A nanobody against a DUF1330 protein, swap by swap

The target was a DUF1330 domain-containing protein from Micrococcaceae, possibly a single domain of it. Its site ran along a helical stretch where nonpolar side chains lay beside acidic ones, then continued into a loop and neighboring strands.

The target sequence: MSAYVVVALEVNEEEQFAEYVEKVADSFGLYSVDVLASSSELEMIEGVAPSERIVILRFESPERARSWYSSPEYQRALPLRHAAADTKFMVTVKGLALA

The starting binder, a nanobody (VHH): QVQLVESGGGLVQPGGSLRLSCVASGFTDGPSIKFSSGWFRQAPGKEREGLSRITLGDDGYTSYSDSVKGRFTISRDNAKNTVYLQMNSLKPEDTAVYYCARNVVDIRLQEIKLYWGQGTQVTVSS

Here is the predicted structure of the unmutated complex.
């Protein structure tokens, strides 16, 4: 039922990326979103990390995650991320029905 | 330690009104910190639904879902660290647990944290 949005980023323009973060927070608006992780402090256990920063968001469903991504509020923020960071991937992962 | 506590729920007849309060404590403010608060609800067997949001900075921007626009009003009293939801023209479909949430953005650290209260039950029944 839940869905996770996982984003791998390399931030190139720190001040502009901070503006993106503020607008992303605004875009959460009426969506039930939990920010589970937003970290550049990755510990490599195995393999090669795709980026220096990983963000993990939890939504109530894949439909709510897609609705948020397509919302006017988020879409207005999106160009700031594209200008300020190299996005390695941004994916949704369907969650297991656990607590 | 940060805490959000909702109150004001209860049993009310269709067409009635309730005012919910959410008292926040333990939040650290600063020049790089931005706050907003919101109200959500969850009926049994349904996903949590966002109802209204208010920014706590000088602008006081508000927004509402279509399901409650015109019936519910969000407001704030920053001096008391309290956010309110005035619910009018209540319907049986409004029966749910109501949650207060607070969004904390730290612009300097580029971090977003969301905090949730424990919820207060609202029951609309004749």
């Amino acid at each position: 039922m839940s869905a996770y949005v996982v984003v791998a980023l390399e931030v190139n323009e720190e001040e502009q990326f901070a503006e993106y973060v503020e607008k992303v927070a605004d875009s959460f608006g009426l969506y039930s979103v939990d920010v589970l992780a937003s970290s550049s402090e990755l510990e490599m256990i195995e393999g090669v990390a795709p980026s220096e920063r990983i963000v993990i968001l939890r939504f109530e469903s894949p439909e709510r995650a897609r609705s948020w991504y397509s919302s006017p509020e988020y879409q207005r923020a999106l160009p700031l991320r594209h200008a300020a960071a190299d996005t390695k991937f941004m994916v949704t992962v369907k969650g297991l029905a656990l607590a | 330690q940060v805490q959000l506590v909702e109150s004001g729920g209860g049993l009310v007849q269709p067409g009635g009104s309730l005012r919910l309060s959410c008292v926040a404590s333990g939040f650290t403010d600063g020049p790089s910190i931005k706050f907003s608060s919101g109200w959500f609800r969850q009926a049994p067997g349904k996903e949590r639904e966002g109802l209204s949001r208010i920014t706590l900075g000088d602008d006081g921007y508000t927004s509402y879902s279509d399901s409650v626009k015109g019936r519910f009003t969000i407001s704030r009293d920053n001096a008391k660290n309290t956010v309110y939801l005035q619910m009018n023209s209540l319907k049986p479909e409004d029966t749910a647990v109501y949650y207060c949430a607070r969004n904390v953005v730290d612009i300097r650290l580029q971090e977003i944290k969301l905090y949730w209260g424990q919820g207060t039950q609202v029951t609309v029944s004749s």

Numbering is sequential along each chain and follows no antibody scheme. Nothing here was measured; every structure and outcome is a prediction.

At the start, the binder's three variable loops all reached the site. Lys34 in CDR1 and Arg53 in CDR2 formed salt bridges with target Glu22 and Asp26, respectively, while CDR3 covered the surface around target Phe17, Val21 and Phe28. Framework residues met the target loop around Ser32.

The first mutant combined R53S and I112W. Its predicted association with the target was on par with that of the start, which remained the running best. Ser53 gave up the salt bridge to target Asp26, while the larger Trp112 in CDR3 left target Ala25 and reached Val35 and Ser38. A loss and a gain may have canceled.

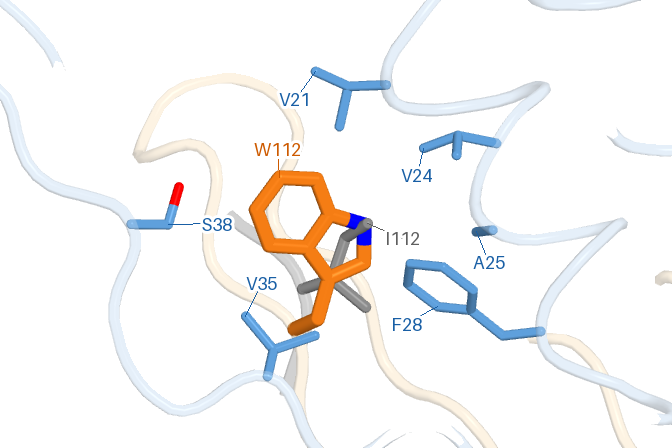
I112W, with the old side chain in gray, the new one in orange, and target residues including Val21, Phe28 and Val35 in blue. In every panel, a dashed line is a polar contact in that particular model; a bond that most other predictions lack is treated as absent in the text.

Next came N103D and I112P, both in CDR3. The model said they greatly weakened the interface, and it could not place the binder reliably. Asn103 had hydrogen-bonded to the backbone of target Ala25, and Ile112 had rested against target Val21, Val24, Ala25 and Phe28. An aspartate side chain cannot normally donate a hydrogen bond, and proline restricts the backbone, so either could have been responsible.

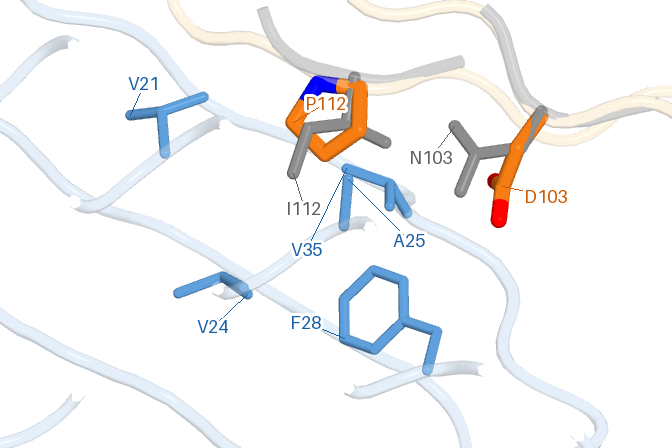
I112P and N103D laid onto the earlier design's pose, near target Val21, Ala25 and Phe28.

Introduced into the running best, Q110G produced no net change in predicted binding. Gln110 in CDR3 had hydrogen-bonded to target Glu14 and the target's own Arg53, and leaned on Phe17 and Ala18. Glycine only grazed the surface. The glutamine apparently added little, perhaps because water can satisfy such polar groups about as well.

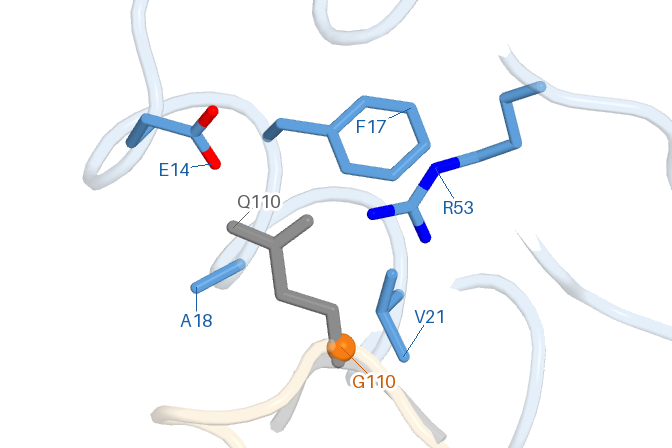
Q110G beside target Glu14, Phe17 and Arg53.

Under R53F and I112V, modelled binding was essentially unaffected. Phe53 replaced the salt bridge with packing against target Asp26, Gly29, Leu30 and Glu73. The shorter Val112 lost target Val21 and Val24 but picked up Val35. These trades seemed to balance, and neither swap was kept.

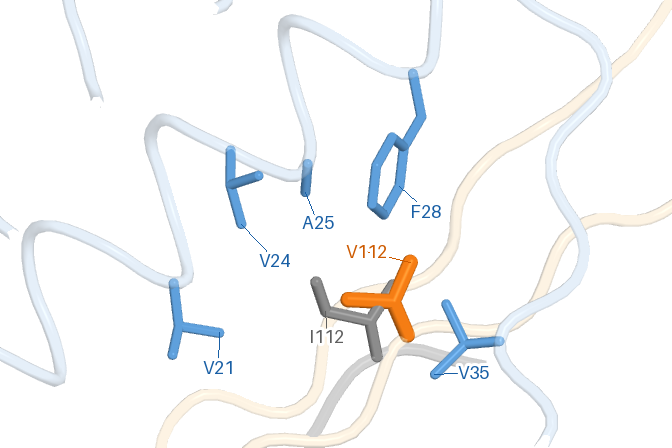
I112V among target Val21, Val24, Ala25, Phe28 and Val35.

For the binder carrying S36F in CDR1, predicted association was strongly favored over the running best. Serine had made no lasting contact, whereas the phenylalanine ring lay against target Ala25 and Asp26. Binder Val105 also reached Ala25 and binder Arg48 paired with target Glu60, although the Lys34 salt bridge was lost. The ring probably filled space that serine had left open. This mutant became the running best.

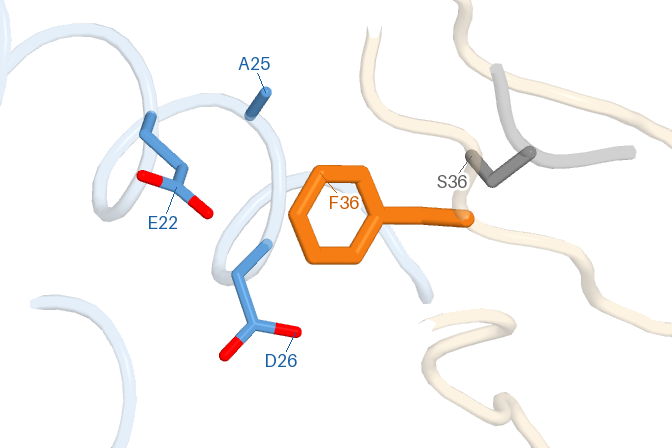
S36F beside target Glu22, Ala25 and Asp26.

The next mutant paired F36Y with Q110L, and the model said they weakened the interface. Tyr36 still met target Ala25 and Asp26. Leu110 exchanged glutamine's side-chain hydrogen bonds for backbone ones to target Ser38 and Arg53, and touched Phe17, Ala18 and Val21. These contacts did not readily explain the decline, though tyrosine's hydroxyl may have been costly to bury.

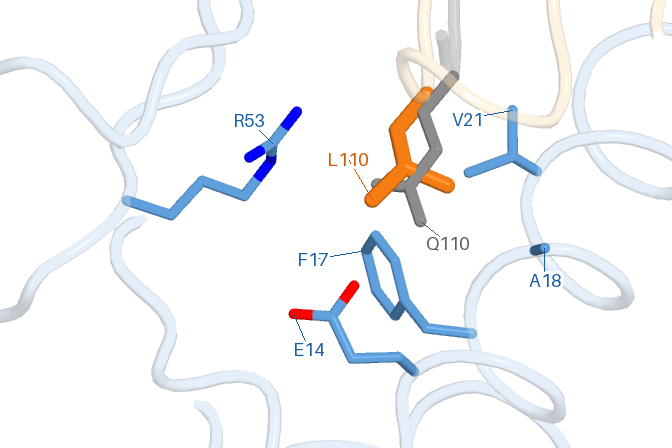
Q110L near target Phe17, Ala18, Val21 and Arg53.

Added to the running best, F36Y and N103K produced a large loss in predicted binding. Lys103 bonded to the backbone of target Ala25 and lay against Phe28, both of which asparagine had only brushed. Meanwhile, binder residues 36 and 105 lost contact with Ala25. The long lysine may have crowded its neighbors, but its effect could not be separated from the tyrosine's.

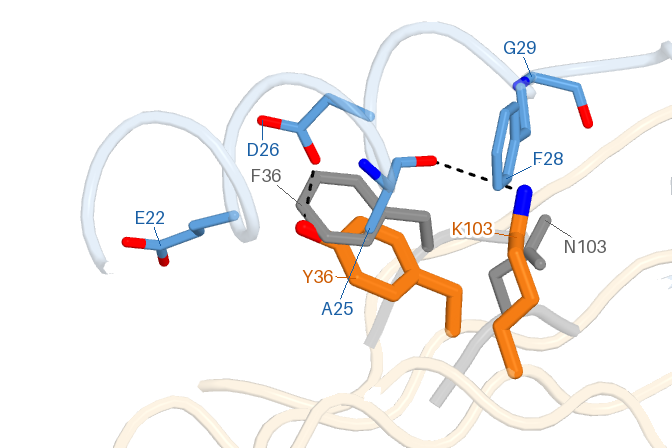
F36Y and N103K around target Ala25, Asp26 and Phe28.

Under K34Y and Y61W, computed binding was far worse. Lys34 had rested against target Glu22, which Tyr34 hardly reached. In CDR2, Trp61 lost tyrosine's hydrogen bond to target Glu73 and only skimmed Asp26. Removing a positive charge beside an acidic helix was one plausible cost, and accommodating a bulky tryptophan was another.

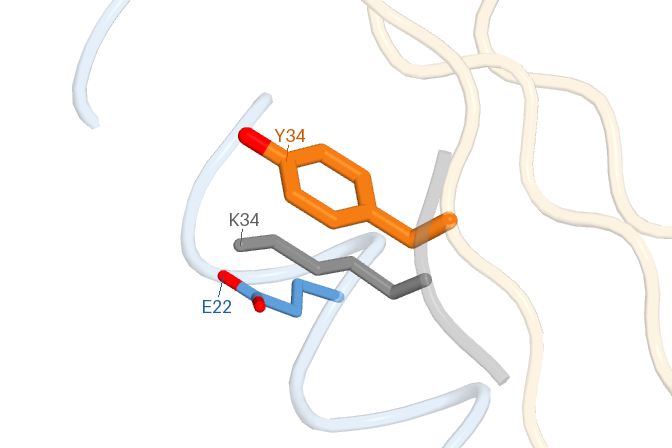
K34Y next to target Glu22.

With R53Y and L114D, predicted association was heavily disfavored relative to the running best, and no dependable bound arrangement emerged. Binder Arg53 had paired with target Asp26, and Leu114 in CDR3 had touched target Ser32. Removing a positive charge while adding a negative one probably suited this acidic site poorly.

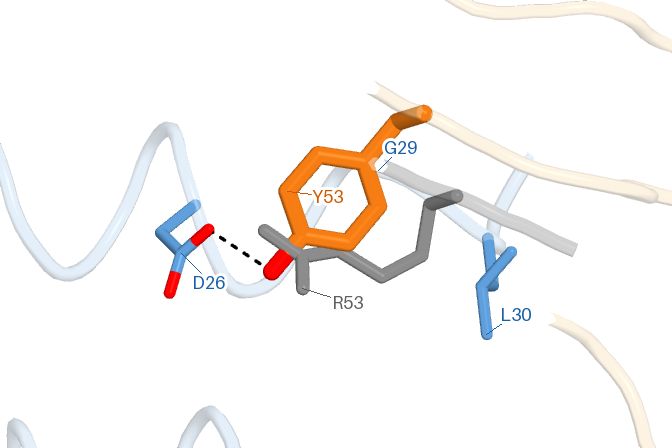
R53Y with target Asp26, Gly29 and Leu30.

The model said N103L, on its own, weakened the interface. Leucine made fuller contact with target Ala25 and Phe28 than asparagine had, but binder Arg53, Ile107 and Leu114 lost their contacts with target Leu30, Glu22 and Ser32, respectively. As with lysine here, a closer local fit may have unsettled the surrounding interface.

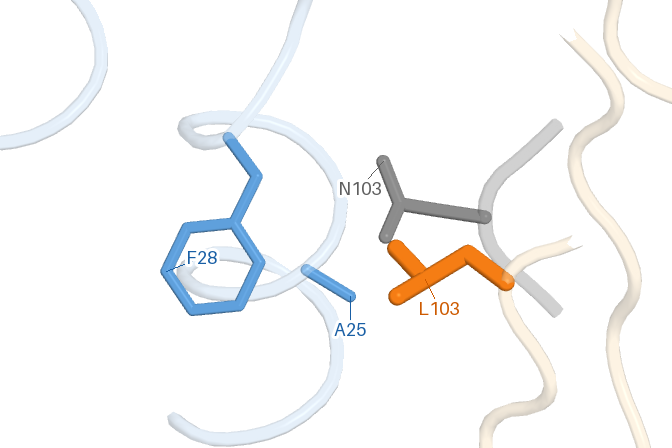
N103L beside target Ala25 and Phe28.

Introduced together, F36S and I112F produced a large loss in modelled binding. Phe112 kept isoleucine's partners and added target Val24 and Val35, while Ser36 let go of target Ala25 and Asp26. Given the earlier effect of S36F alone, losing that ring was the likelier cause, and broader contact at position 112 did not make up for it.

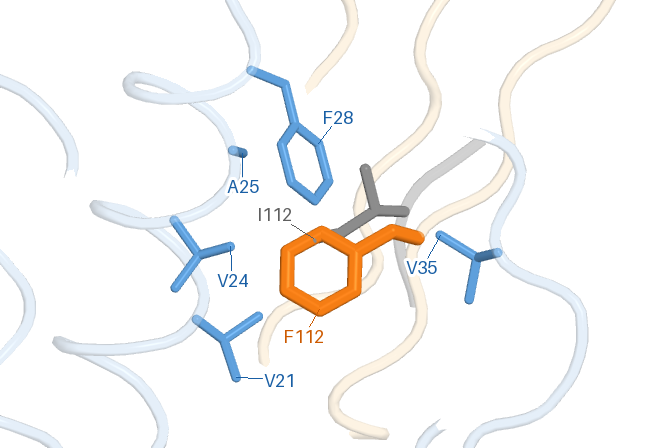
I112F among target Val21, Val24, Phe28 and Val35.

Under K34R and Q110F, predicted binding was better. Arg34 formed a salt bridge with target Glu22, where lysine had merely made contact. Phe110 gave up glutamine's side-chain hydrogen bonds and spread across target Glu14, Phe17, Ala18, Val21 and Arg53, with its backbone bonded to Ser38. Arginine pairs well with a carboxylate, and an aromatic ring suits a largely nonpolar patch, so both may have helped. The pair was carried forward in the new running best.

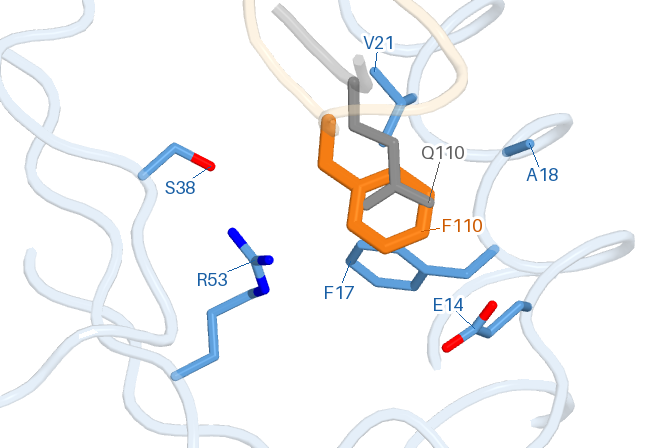
Q110F with target Glu14, Phe17, Ala18, Val21, Ser38 and Arg53.

For the binder carrying L109Y and F110Q, computed association was strongly disfavored relative to the running best. In CDR3, Leu109 had scarcely reached target Arg53, and Tyr109 found no stable partner. Gln110 recovered its hydrogen bonds to target Glu14 and Arg53 but packed less widely. This was consistent with the ring being worth more than those bonds, although Tyr109 could also have disturbed the loop.

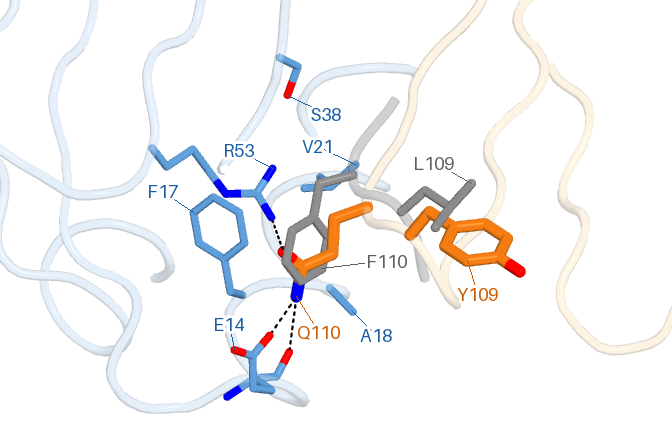
F110Q and L109Y near target Glu14, Phe17, Val21 and Arg53.

According to the model, I107L and L114Q left the interface about as strong as before. Leu107 in CDR3 kept isoleucine's contacts with target Ala18 and Glu22. Gln114 traded contact with target Ser32 for hydrogen bonds to the backbone of Phe28, Tyr31 and Val33, suggesting that a neutral polar side chain could serve there. Neither swap was retained.

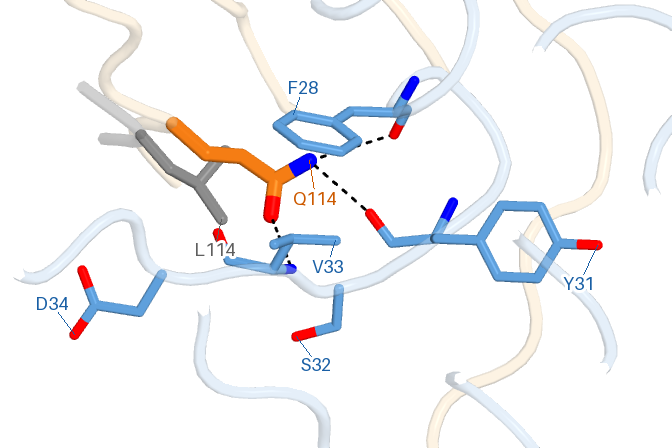
L114Q alongside target Phe28, Tyr31, Ser32 and Val33.

Placed in the running best, R34H and F36R produced a steep loss in predicted binding, and the binder's position became uncertain. Histidine, shorter and mostly neutral, was unlikely to preserve the salt bridge to target Glu22. Arg36 put a charge where a ring had covered target Ala25, and having Glu22 and Asp26 nearby evidently did not rescue the pair.

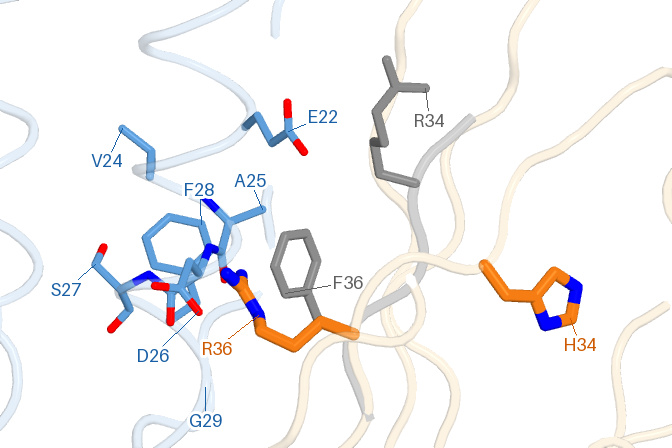
F36R and R34H laid onto the earlier design's pose, near target Glu22, Ala25 and Asp26.

Under R53A and T55I, both in CDR2, modelled binding was far worse. Ala53 still touched target Gly29 but lost Leu30 and the Asp26 salt bridge. Ile55 pressed against that same aspartate, which threonine had only grazed. Taking away a carboxylate's partner while giving it a greasy neighbor may explain why this mutant suffered when those with Ser53 or Phe53, made on the starting binder, had not.

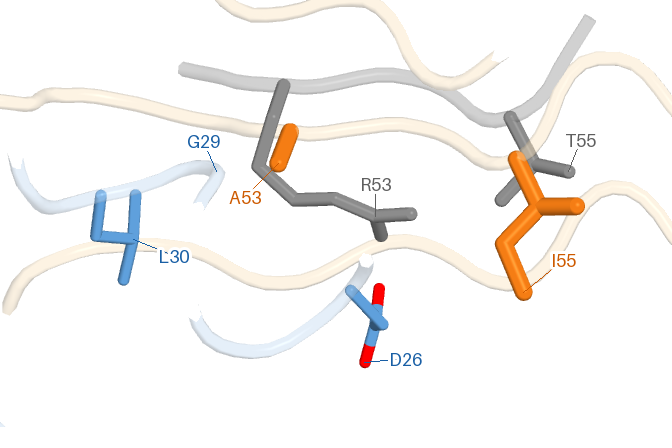
R53A and T55I around target Asp26, Gly29 and Leu30.

For the mutant with R53I and I107P, predicted association fell far below the running best, with no trustworthy placement to inspect. Isoleucine could not replace arginine's charge at target Asp26, and proline may have bent CDR3 where Ile107 had met target Ala18 and Glu22. Their separate shares remained unknown.

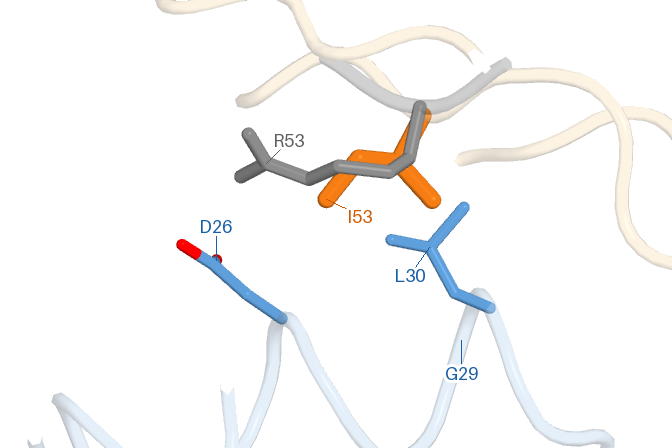
R53I near target Asp26, Gly29 and Leu30.

The model said Y61S and I107V strengthened the interface, making this mutant the running best. Position 61 went from a faint contact with target Arg76 to a faint one with Asp26, and Val107 met target Ala18 and Glu22 just as isoleucine had. The contacts did not explain the gain, though smaller side chains may have eased the fit.

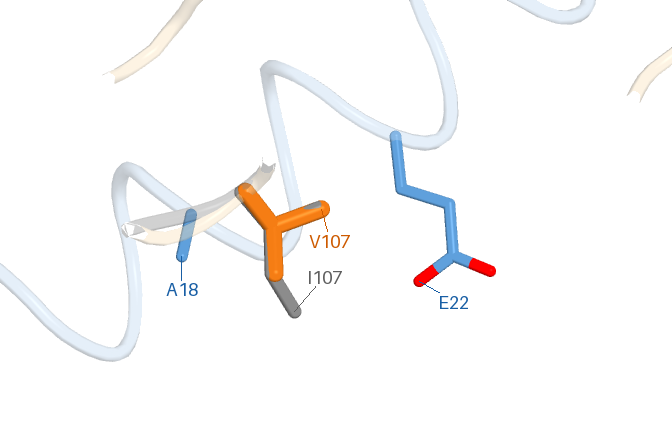
I107V beside target Ala18 and Glu22.

Introduced into that design, R34N and I112V produced a large loss in predicted binding. Asn34 held target Glu22 by a hydrogen bond in place of a salt bridge, Val112 lost target Val21, and binder Val107 slipped off Glu22. Because I112V had appeared in an earlier neutral mutant, the lost charge was the stronger suspect, though neither swap was tested alone.

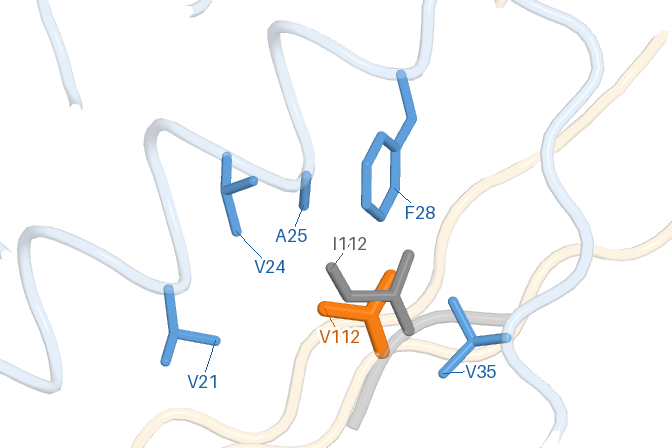
I112V with target Val21, Ala25, Phe28 and Val35.

The best design overall carried K34R, S36F, Y61S, I107V and Q110F. It was predicted to bind far better than the start, with a confidently modelled interface.

Its sequence: QVQLVESGGGLVQPGGSLRLSCVASGFTDGPSIRFFSGWFRQAPGKEREGLSRITLGDDGSTSYSDSVKGRFTISRDNAKNTVYLQMNSLKPEDTAVYYCARNVVDVRLFEIKLYWGQGTQVTVSS

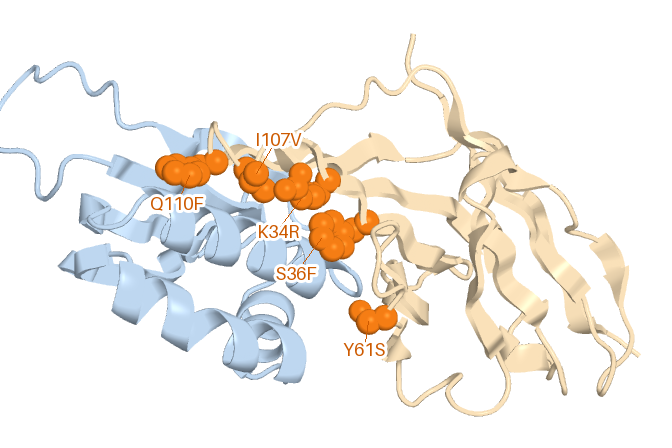
The whole final complex, with the target in pale blue, the binder in pale orange, and side chains that differ from the start as orange spheres.

Against this target, the predictions favored covering the helical face with nonpolar side chains and meeting its acids with positive charges. The clearest case was binder Phe36 over target Ala25 and Asp26. Paired swaps also supported Phe110 against target Phe17, Ala18 and Val21, and Arg34 opposite target Glu22. Binder Arg53 supplied a partner for target Asp26, although early mutants managed without it. A hydrophobic residue at 112 sat against target Phe28, compact residues at 61 and 107 did well together, and position 114 accepted leucine or glutamine.

The predictions disfavored leucine at binder position 103, along with combinations that put proline or aspartate into CDR3, removed the charge at 34, or replaced Phe36, even with tyrosine. They did not reward extra contacts as such, and tended to favor side chains that suited their own patch while leaving the rest of the interface largely in place.